# Side-chain swaps in a minibinder against an Acidobacteriota receiver domain

The target was the cyclic-phosphate processing Receiver domain-containing protein from Acidobacteriota.

Target sequence: MTERILIVEDDEGRCNWFRAQLLNYELDITCDVTEAICWLKERDYRVIFLDHDLVTEQYEATDFDDERTGYAVAQWLAAHPEYQREAEIVIHSLNYPGAERMLRVLQESGRQARHIPFTTLMMDPPL

Starting binder: LSRRWSEEEFRRAAEKVADWLLEQYPDASEEELIEKLDYEMSAEQPGYGVDEIARERYREFRRR

The predicted pose of the binder on its target:
């Protein structure tokens, strides 16, 4: 049985990195919050990798639309504990304030969540 | 949340990230590599410079 991993990320270079590192898994990769949540309702994941910043424009401006960042996915998971009960959640964002918000909401809901910045993943690959 | 890297650990990571960036963006200019590397490394330990590392890895990549 091949395990699944969800990767919420908008950077193609990072997506290529995940594909190269996780060859033995089925990978679902998206930068779209709605699609991520749809898959979370339909599929079981061993690990869920969440970035915070999902569009280039959000890196350059104050982000007032939490509904289009990885925070929205984290918030949904926290609000729906019946889904993905055994999944580990890895926040790989380099946006430390955003990662702290995501980590807090997930851990307060009882989820297995860690912040592992992407550069740390590259130096010590998971799985 | 954050992990502290020694200067040697930072250099090693920055070199690996720079090589990876060049593989993903082989047409990047030296300045584009510096910008991308600075972005990737800044959140880990802001304040360490990446310019010299990026230039060294760029020259090595172009020698191929």
């Amino acid at each position: 049985m091949t395990e699944r991993i969800l990767i919420v990320e908008d950077d193609e270079g990072r997506c290529n990195w995940f594909r190269a590192q996780l060859l033995n898994y089925e990978l679902d990769i998206t930068c779209d919050v709605t699609e991520a949540i749809c898959w979370l309702k339909e599929r079981d994941y061993r690990v869920i990798f969440l970035d915070h910043d999902l569009v280039t424009e959000q890196y350059e401006a104050t982000d007032f639309d939490d509904e289009r960042t990885g925070y929205a996915v984290a918030q949904w998971l926290a609000a729906h504990p019946e889904y993905q009960r055994e999944a580990e959640i890895v926040i790989h964002s380099l946006n430390y304030p955003g990662a702290e918000r995501m980590l807090r909401v997930l851990q307060e809901s009882g989820r297995q969540a860690r912040h592992i910045p992407f550069t740390t993943l590259m130096m010590d690959p998971p799985l | 949340l954050s992990r502290r890297w020694s200067e040697e650990e930072f250099r090693r990571a920055a070199e690996k990230v720079a090589d990876w960036l060049l593989e993903q963006y082989p047409d990047a200019s030296e300045e584009e590599l510096i910008e991308k590397l600075d972005y990737e490394m800044s959140a880990e330990q802001p304040g360490y410079g990446v310019d010299e590392i990026a230039r060294e890895r760029y020259r090595e990549f172009r020698r191929r």

All structures and binding effects described here were predicted by computation, and none was measured.

## Round 1: glutamate 9 to arginine

This swap in the binder's first helix was predicted to be neutral. Glu9 had made no lasting contact, whereas Arg9 formed a salt bridge with target Asp124. However, binder Trp5 lost target Thr119 and binder Lys16 stopped packing against target Met123, perhaps cancelling the gain. The starting design remained the incumbent.

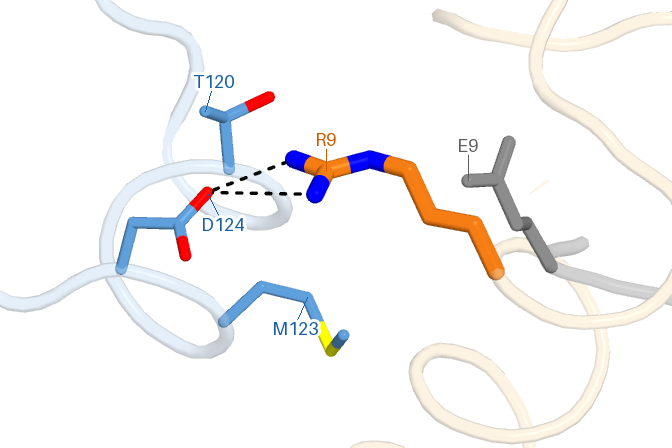
Glutamate 9 to arginine near target Thr120, Met123 and Asp124, with the old side chain gray, the new one orange and target residues blue. Each close-up shows one of several predicted models, with close polar atoms joined by dashes; the text counts only contacts that most of the models share.

## Round 2: tyrosine 39 to lysine, glutamate 40 to aspartate, methionine 41 to leucine and glutamate 44 to leucine

Predicted affinity fell sharply, and the variant could not be placed reliably on the target. In the incumbent, Tyr39 and Met41 only grazed the target, but Glu40 formed a salt bridge with target Arg14, and Glu44 hydrogen-bonded to target Thr119 and Thr120. Aspartate has a shorter reach and leucine's side chain cannot hydrogen-bond, so either swap could have contributed.

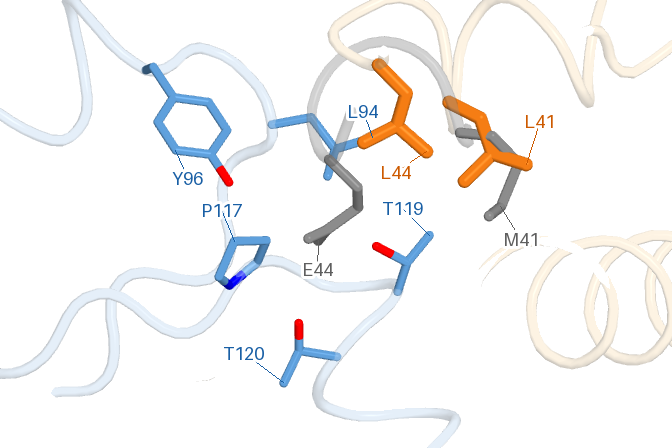
Glutamate 44 to leucine and methionine 41 to leucine, laid onto the incumbent's pose near target Tyr96, Pro117, Thr119 and Thr120.

## Round 3: arginine 12 to lysine and glutamine 24 to methionine

Predicted binding was reduced, and the binder's position became uncertain. Arg12 had no regular partner, while Gln24, in the first helix, lay against target Gly13 and hydrogen-bonded to target Asn16. Methionine lacks the amide for that bond, making it the likelier cause.

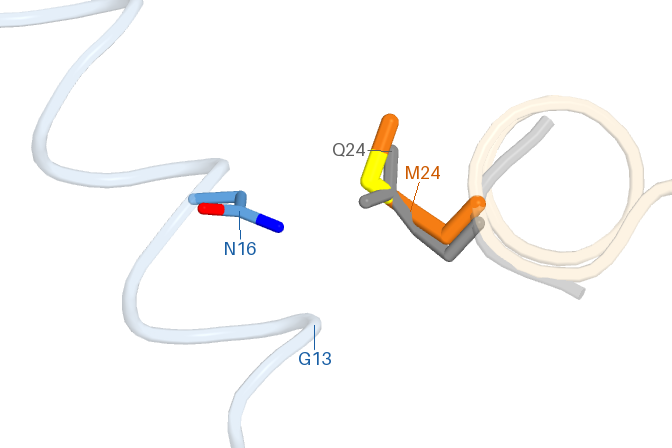
Glutamine 24 to methionine beside target Gly13 and Asn16.

## Round 4: methionine 41 to tryptophan and alanine 43 to asparagine

The pair was predicted to be strongly deleterious and gave no dependable complex. Met41 had brushed target Thr119. Ala43, in the loop after the second helix, had nestled against target Leu94 and Tyr96, with a backbone hydrogen bond to the latter. Both replacements were larger, so crowding was a plausible explanation.

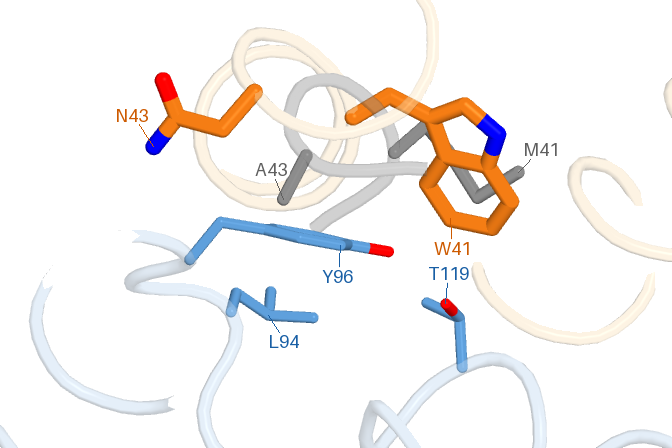
Alanine 43 to asparagine and methionine 41 to tryptophan, laid onto the incumbent's pose near target Leu94, Tyr96 and Thr119.

## Round 5: arginine 4 to histidine and glutamate 40 to tyrosine

The modelled interaction got much stronger, and this variant became the incumbent. Neither residue at position 4 engaged the target steadily. In the second helix, Tyr40 replaced the salt bridge to target Arg14 with a hydrogen bond and added packing against target Leu94 and Thr119. Binder Glu44 also gained a hydrogen bond to target Tyr96, though Trp5 and Ala43 each lost a packing contact.

Tyrosine can cover a nonpolar surface while offering a hydroxyl to a polar neighbor. That probably explained the gain, although the swaps were not tested separately.

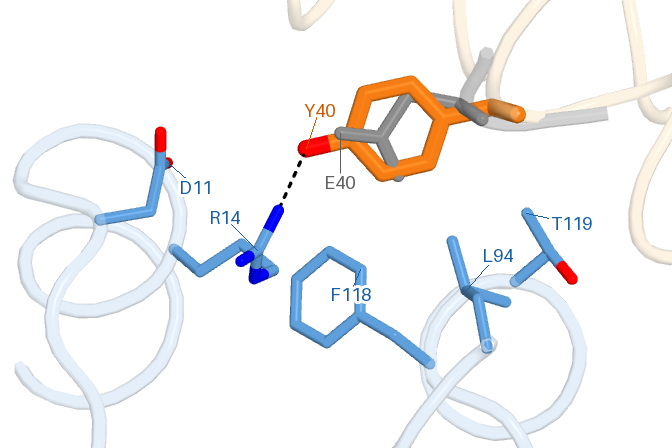
Glutamate 40 to tyrosine among target Arg14, Leu94, Phe118 and Thr119.

## Round 6: lysine 16 to arginine, tryptophan 20 to phenylalanine, lysine 36 to leucine and tyrosine 40 to arginine

These swaps were predicted to diminish binding greatly, leaving no trustworthy pose. Lys36 had no stable contact, but Lys16 had hydrogen-bonded to the backbone of target Met122, and Trp20 had spread from the first helix across target Gly13, Arg14, Trp17, Phe118 and Met122. Phenylalanine would cover less of that patch, and Arg40 would bring positive charge near target Arg14.

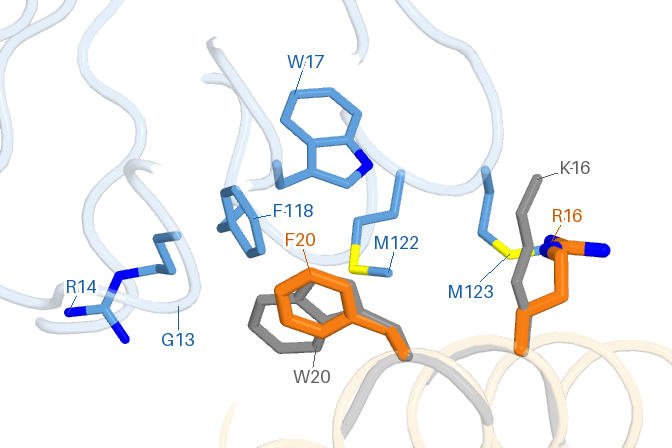
Tryptophan 20 to phenylalanine and lysine 16 to arginine, laid onto the incumbent's pose near target Arg14, Trp17, Phe118 and Met122.

## Round 7: alanine 13 to leucine, tryptophan 20 to phenylalanine, glutamine 24 to leucine and tyrosine 40 to phenylalanine

Predicted affinity fell steeply, with no convincing docked arrangement. The swaps enlarged Ala13 where it met target Met123, shrank the Trp20 ring, and removed the groups that could hydrogen-bond to target Asn16 and Arg14. Nonpolar replacements apparently did not make up for the lost shape and polar contacts.

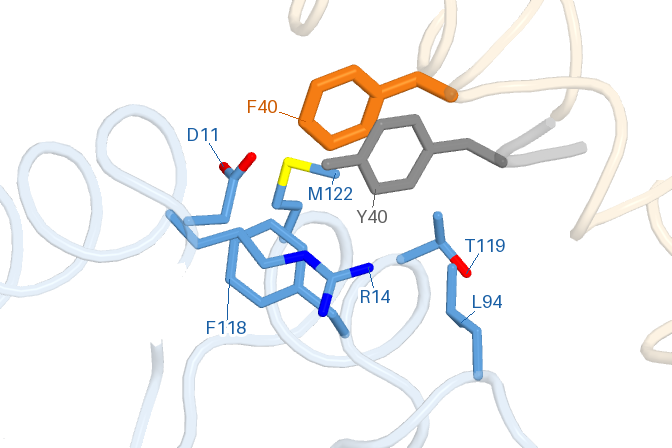
Tyrosine 40 to phenylalanine near target Asp11, Arg14, Leu94 and Phe118.

## Round 8: lysine 16 to asparagine and tyrosine 40 to phenylalanine

The modelled interaction got far weaker, and its geometry was uncertain. Asparagine might have been too short to reach the backbone of target Met122, while phenylalanine lacked tyrosine's hydroxyl for target Arg14. Either loss could have mattered.

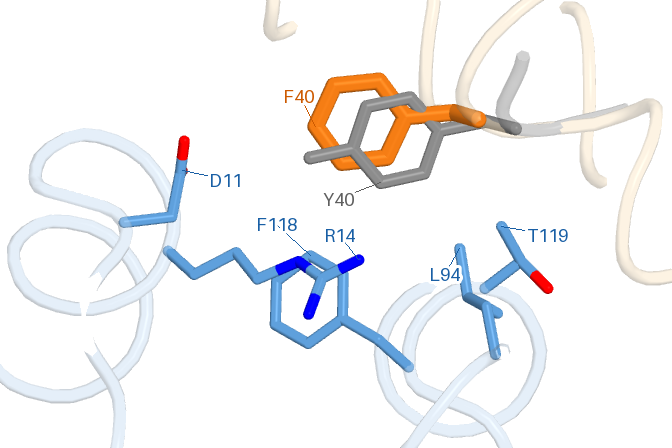
Tyrosine 40 to phenylalanine beside target Arg14, Leu94 and Thr119.

## Round 9: alanine 13 to phenylalanine and tryptophan 20 to tyrosine

Predicted binding was greatly reduced. Phe13 kept target Met123 and reached Thr119. Tyr20 still packed against target Trp17, Phe118 and Met122, but traded packing on Gly13 and Arg14 for hydrogen bonds to their backbones. Other contacts appeared too, yet binder Lys16 lost both target Met122 and Met123, and binder Leu1 lost target His115. The new contacts may have been poor substitutes for tryptophan's broad ring and the lysine's hydrogen bond.

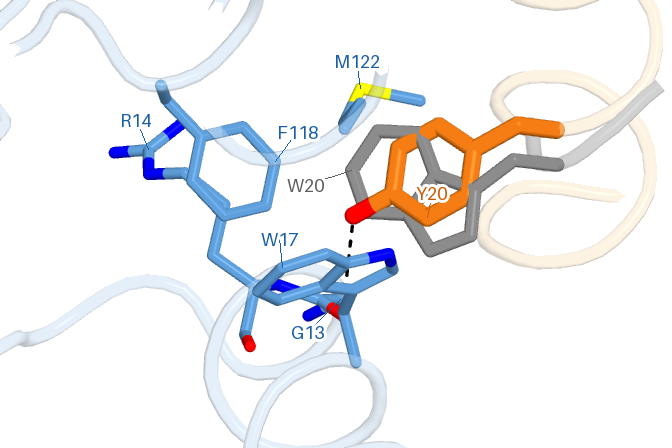
Tryptophan 20 to tyrosine against target Gly13, Arg14, Trp17, Phe118 and Met122.

## Round 10: glutamate 44 to histidine

This single loop swap was predicted to be beneficial, and it joined the incumbent. Glu44 had hydrogen-bonded to target Tyr96 and Thr119 and packed against Pro117 and Thr119. His44 engaged only Tyr96, adding a bond through its own backbone. Meanwhile, binder Trp5 gained packing on target Thr119 and Met123, and binder Tyr40 reached target Phe118. The benefit may therefore have come partly from better seating of the binder's other aromatic rings.

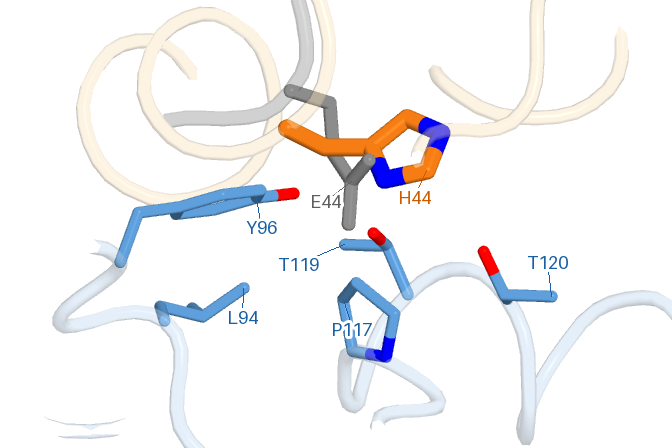
Glutamate 44 to histidine near target Tyr96, Pro117, Thr119 and Thr120.

## Round 11: leucine 1 to glutamate, arginine 3 to histidine, valine 17 to threonine and tyrosine 39 to arginine

The set was predicted to diminish binding substantially. Glu1 and Arg39 gave up their predecessors' packing on target Leu103 and Leu94, respectively. His3 merely skimmed the target, while Thr17 settled against target Met122. Binder Lys16 now packed on Met122 without its hydrogen bond, and binder Trp5 and Tyr40 lost target Met123 and Phe118. These scattered losses suggested a looser fit, with no single swap clearly responsible.

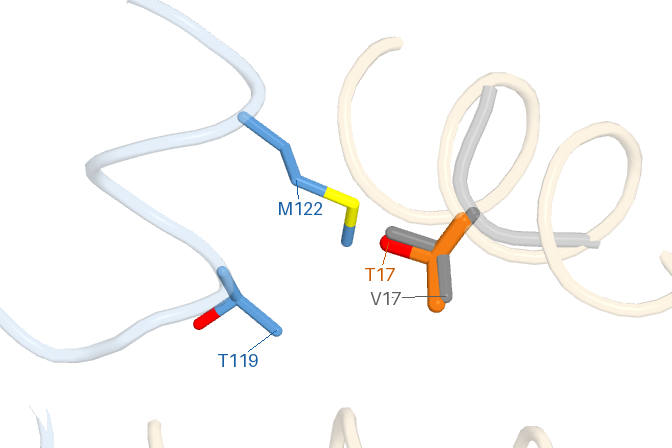
Valine 17 to threonine beside target Thr119 and Met122.

## Round 12: leucine 1 to lysine and tyrosine 40 to arginine

Predicted affinity fell a long way, and no reliable binding mode emerged. Leu1 had rested on target Leu103, but round 11's variant had lost that contact and still yielded a pose. Arg40 was the likelier problem, since it removed the ring lying against target Leu94, Phe118 and Thr119 and risked repelling target Arg14.

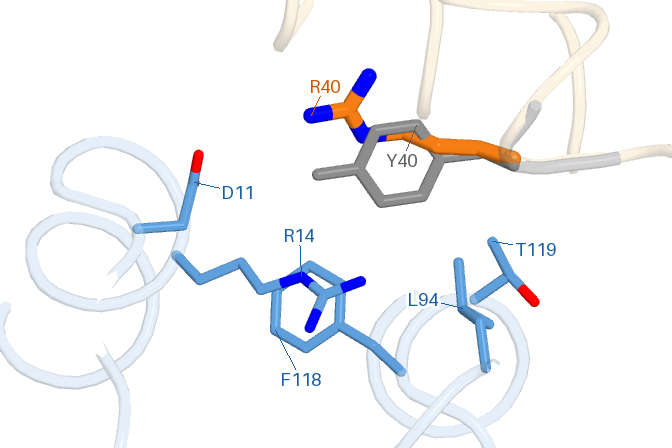
Tyrosine 40 to arginine near target Arg14, Leu94, Phe118 and Thr119.

## Round 13: glutamate 9 to arginine

Predicted binding was essentially unchanged, so the incumbent stayed. Arg9 again bridged to target Asp124 and now also packed on Met123. Other contacts were reshuffled, with binder Lys16 losing target Met123 and binder Ala43 exchanging target Leu94 for Tyr96. Exposed salt bridges compete with water, which may explain why this one added no clear benefit.

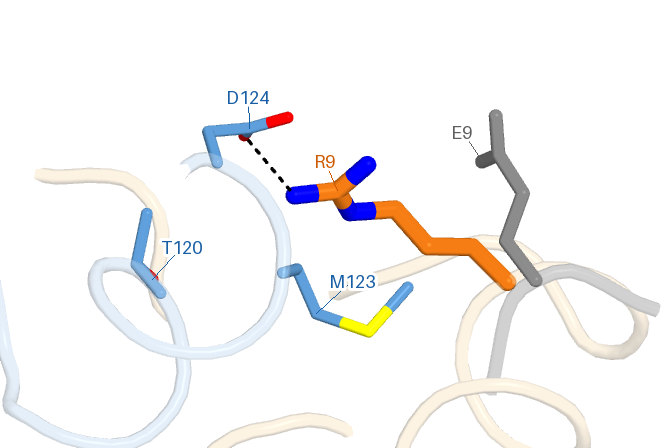
Glutamate 9 to arginine beside target Thr120, Met123 and Asp124.

## Round 14: leucine 1 to glutamine, arginine 3 to glutamate, glutamate 9 to arginine and alanine 43 to glycine

Together these were predicted to boost binding, and all four entered the incumbent. Gln1 let go of target Leu103, Glu3 made no lasting contact, and Arg9 met target Met123 and Asp124 as before. Gly43 gave up target Leu94 and only brushed Tyr96. Binder Tyr40 gained packing on target Arg14 and exchanged its packing on Thr119 for a backbone hydrogen bond, while binder Trp5 reached target Thr120.

Arg9 alone had been predicted neutral, so the other swaps probably contributed. Glycine may have let the loop relax, but the contacts did not settle the cause.

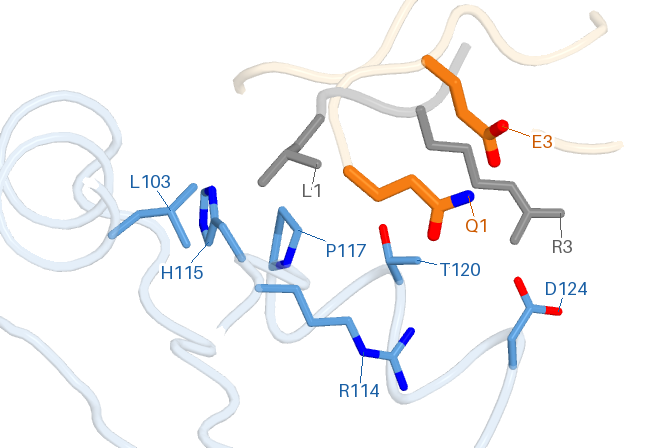
Leucine 1 to glutamine and arginine 3 to glutamate, shown with target Leu103, Arg114, His115 and Pro117.

## Round 15: tyrosine 40 to serine and histidine 44 to serine

This pair was predicted to be highly deleterious, and the binder found no well-defined position. In the incumbent, Tyr40 lay against target Arg14, Leu94 and Phe118, and His44 now packed on target Pro117 and Thr119. Serine can hydrogen-bond, but was presumably too small to replace either ring.

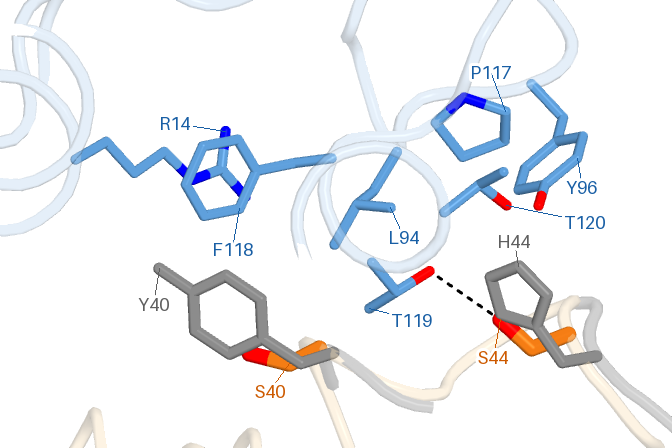
Tyrosine 40 to serine and histidine 44 to serine near target Arg14, Leu94, Pro117, Phe118 and Thr119.

## Round 16: valine 17 to leucine, glutamine 24 to methionine, tyrosine 40 to glutamine and histidine 44 to aspartate

The modelled interaction got much weaker, again without a credible pose. Val17 had only light contact with target Thr119 and Met122. The other swaps removed the amide that bonded to target Asn16 and the rings at binder positions 40 and 44, offering several likely causes that could not be separated.

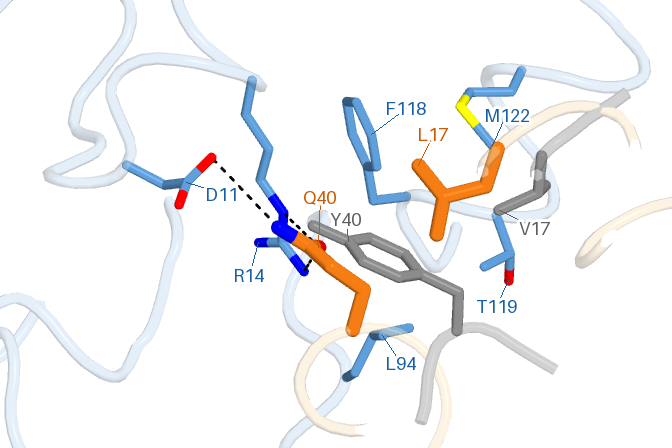
Tyrosine 40 to glutamine and valine 17 to leucine near target Arg14, Leu94, Phe118 and Met122.

## The final design

The best design came from round 14 and carried the swaps of rounds 5, 10 and 14. Its interface was modelled with confidence, and its predicted binding was greatly improved over the start.

Final binder: QSEHWSEERFRRAAEKVADWLLEQYPDASEEELIEKLDYYMSGHQPGYGVDEIARERYREFRRR

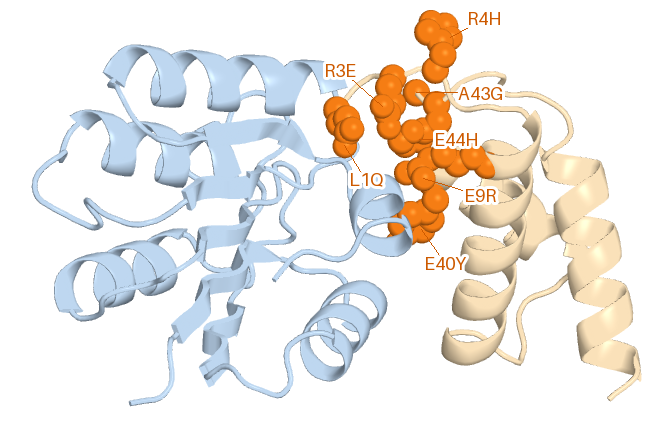
The final complex, with the target pale blue, the binder pale orange and side chains that differ from the start as orange spheres.

## What this target wants from a binder

The predictions favored two large aromatic residues on the binder: Trp20 across target Gly13, Arg14, Trp17, Phe118 and Met122, and Tyr40 against target Leu94 and Phe118 with a hydrogen bond to Arg14. Around them, they favored histidine over glutamate at binder position 44, a long hydrogen-bond donor at 16 for the target Met122 backbone, and an amide at 24 for target Asn16. The best design also kept small residues at 13 and 43, with Trp5 on target Thr119 and Thr120 and Tyr39 on target Leu94. Binder Arg9 paired with target Asp124, but brought no predicted gain alone.

The predictions argued against shrinking the rings at binder positions 20, 40 and 44, putting positive charge at 40, removing the hydrogen-bonding groups at 24 and 40, shortening Lys16, or adding bulk at 13 and 43. These warnings all came from combined swaps, so each individual preference remains an inference.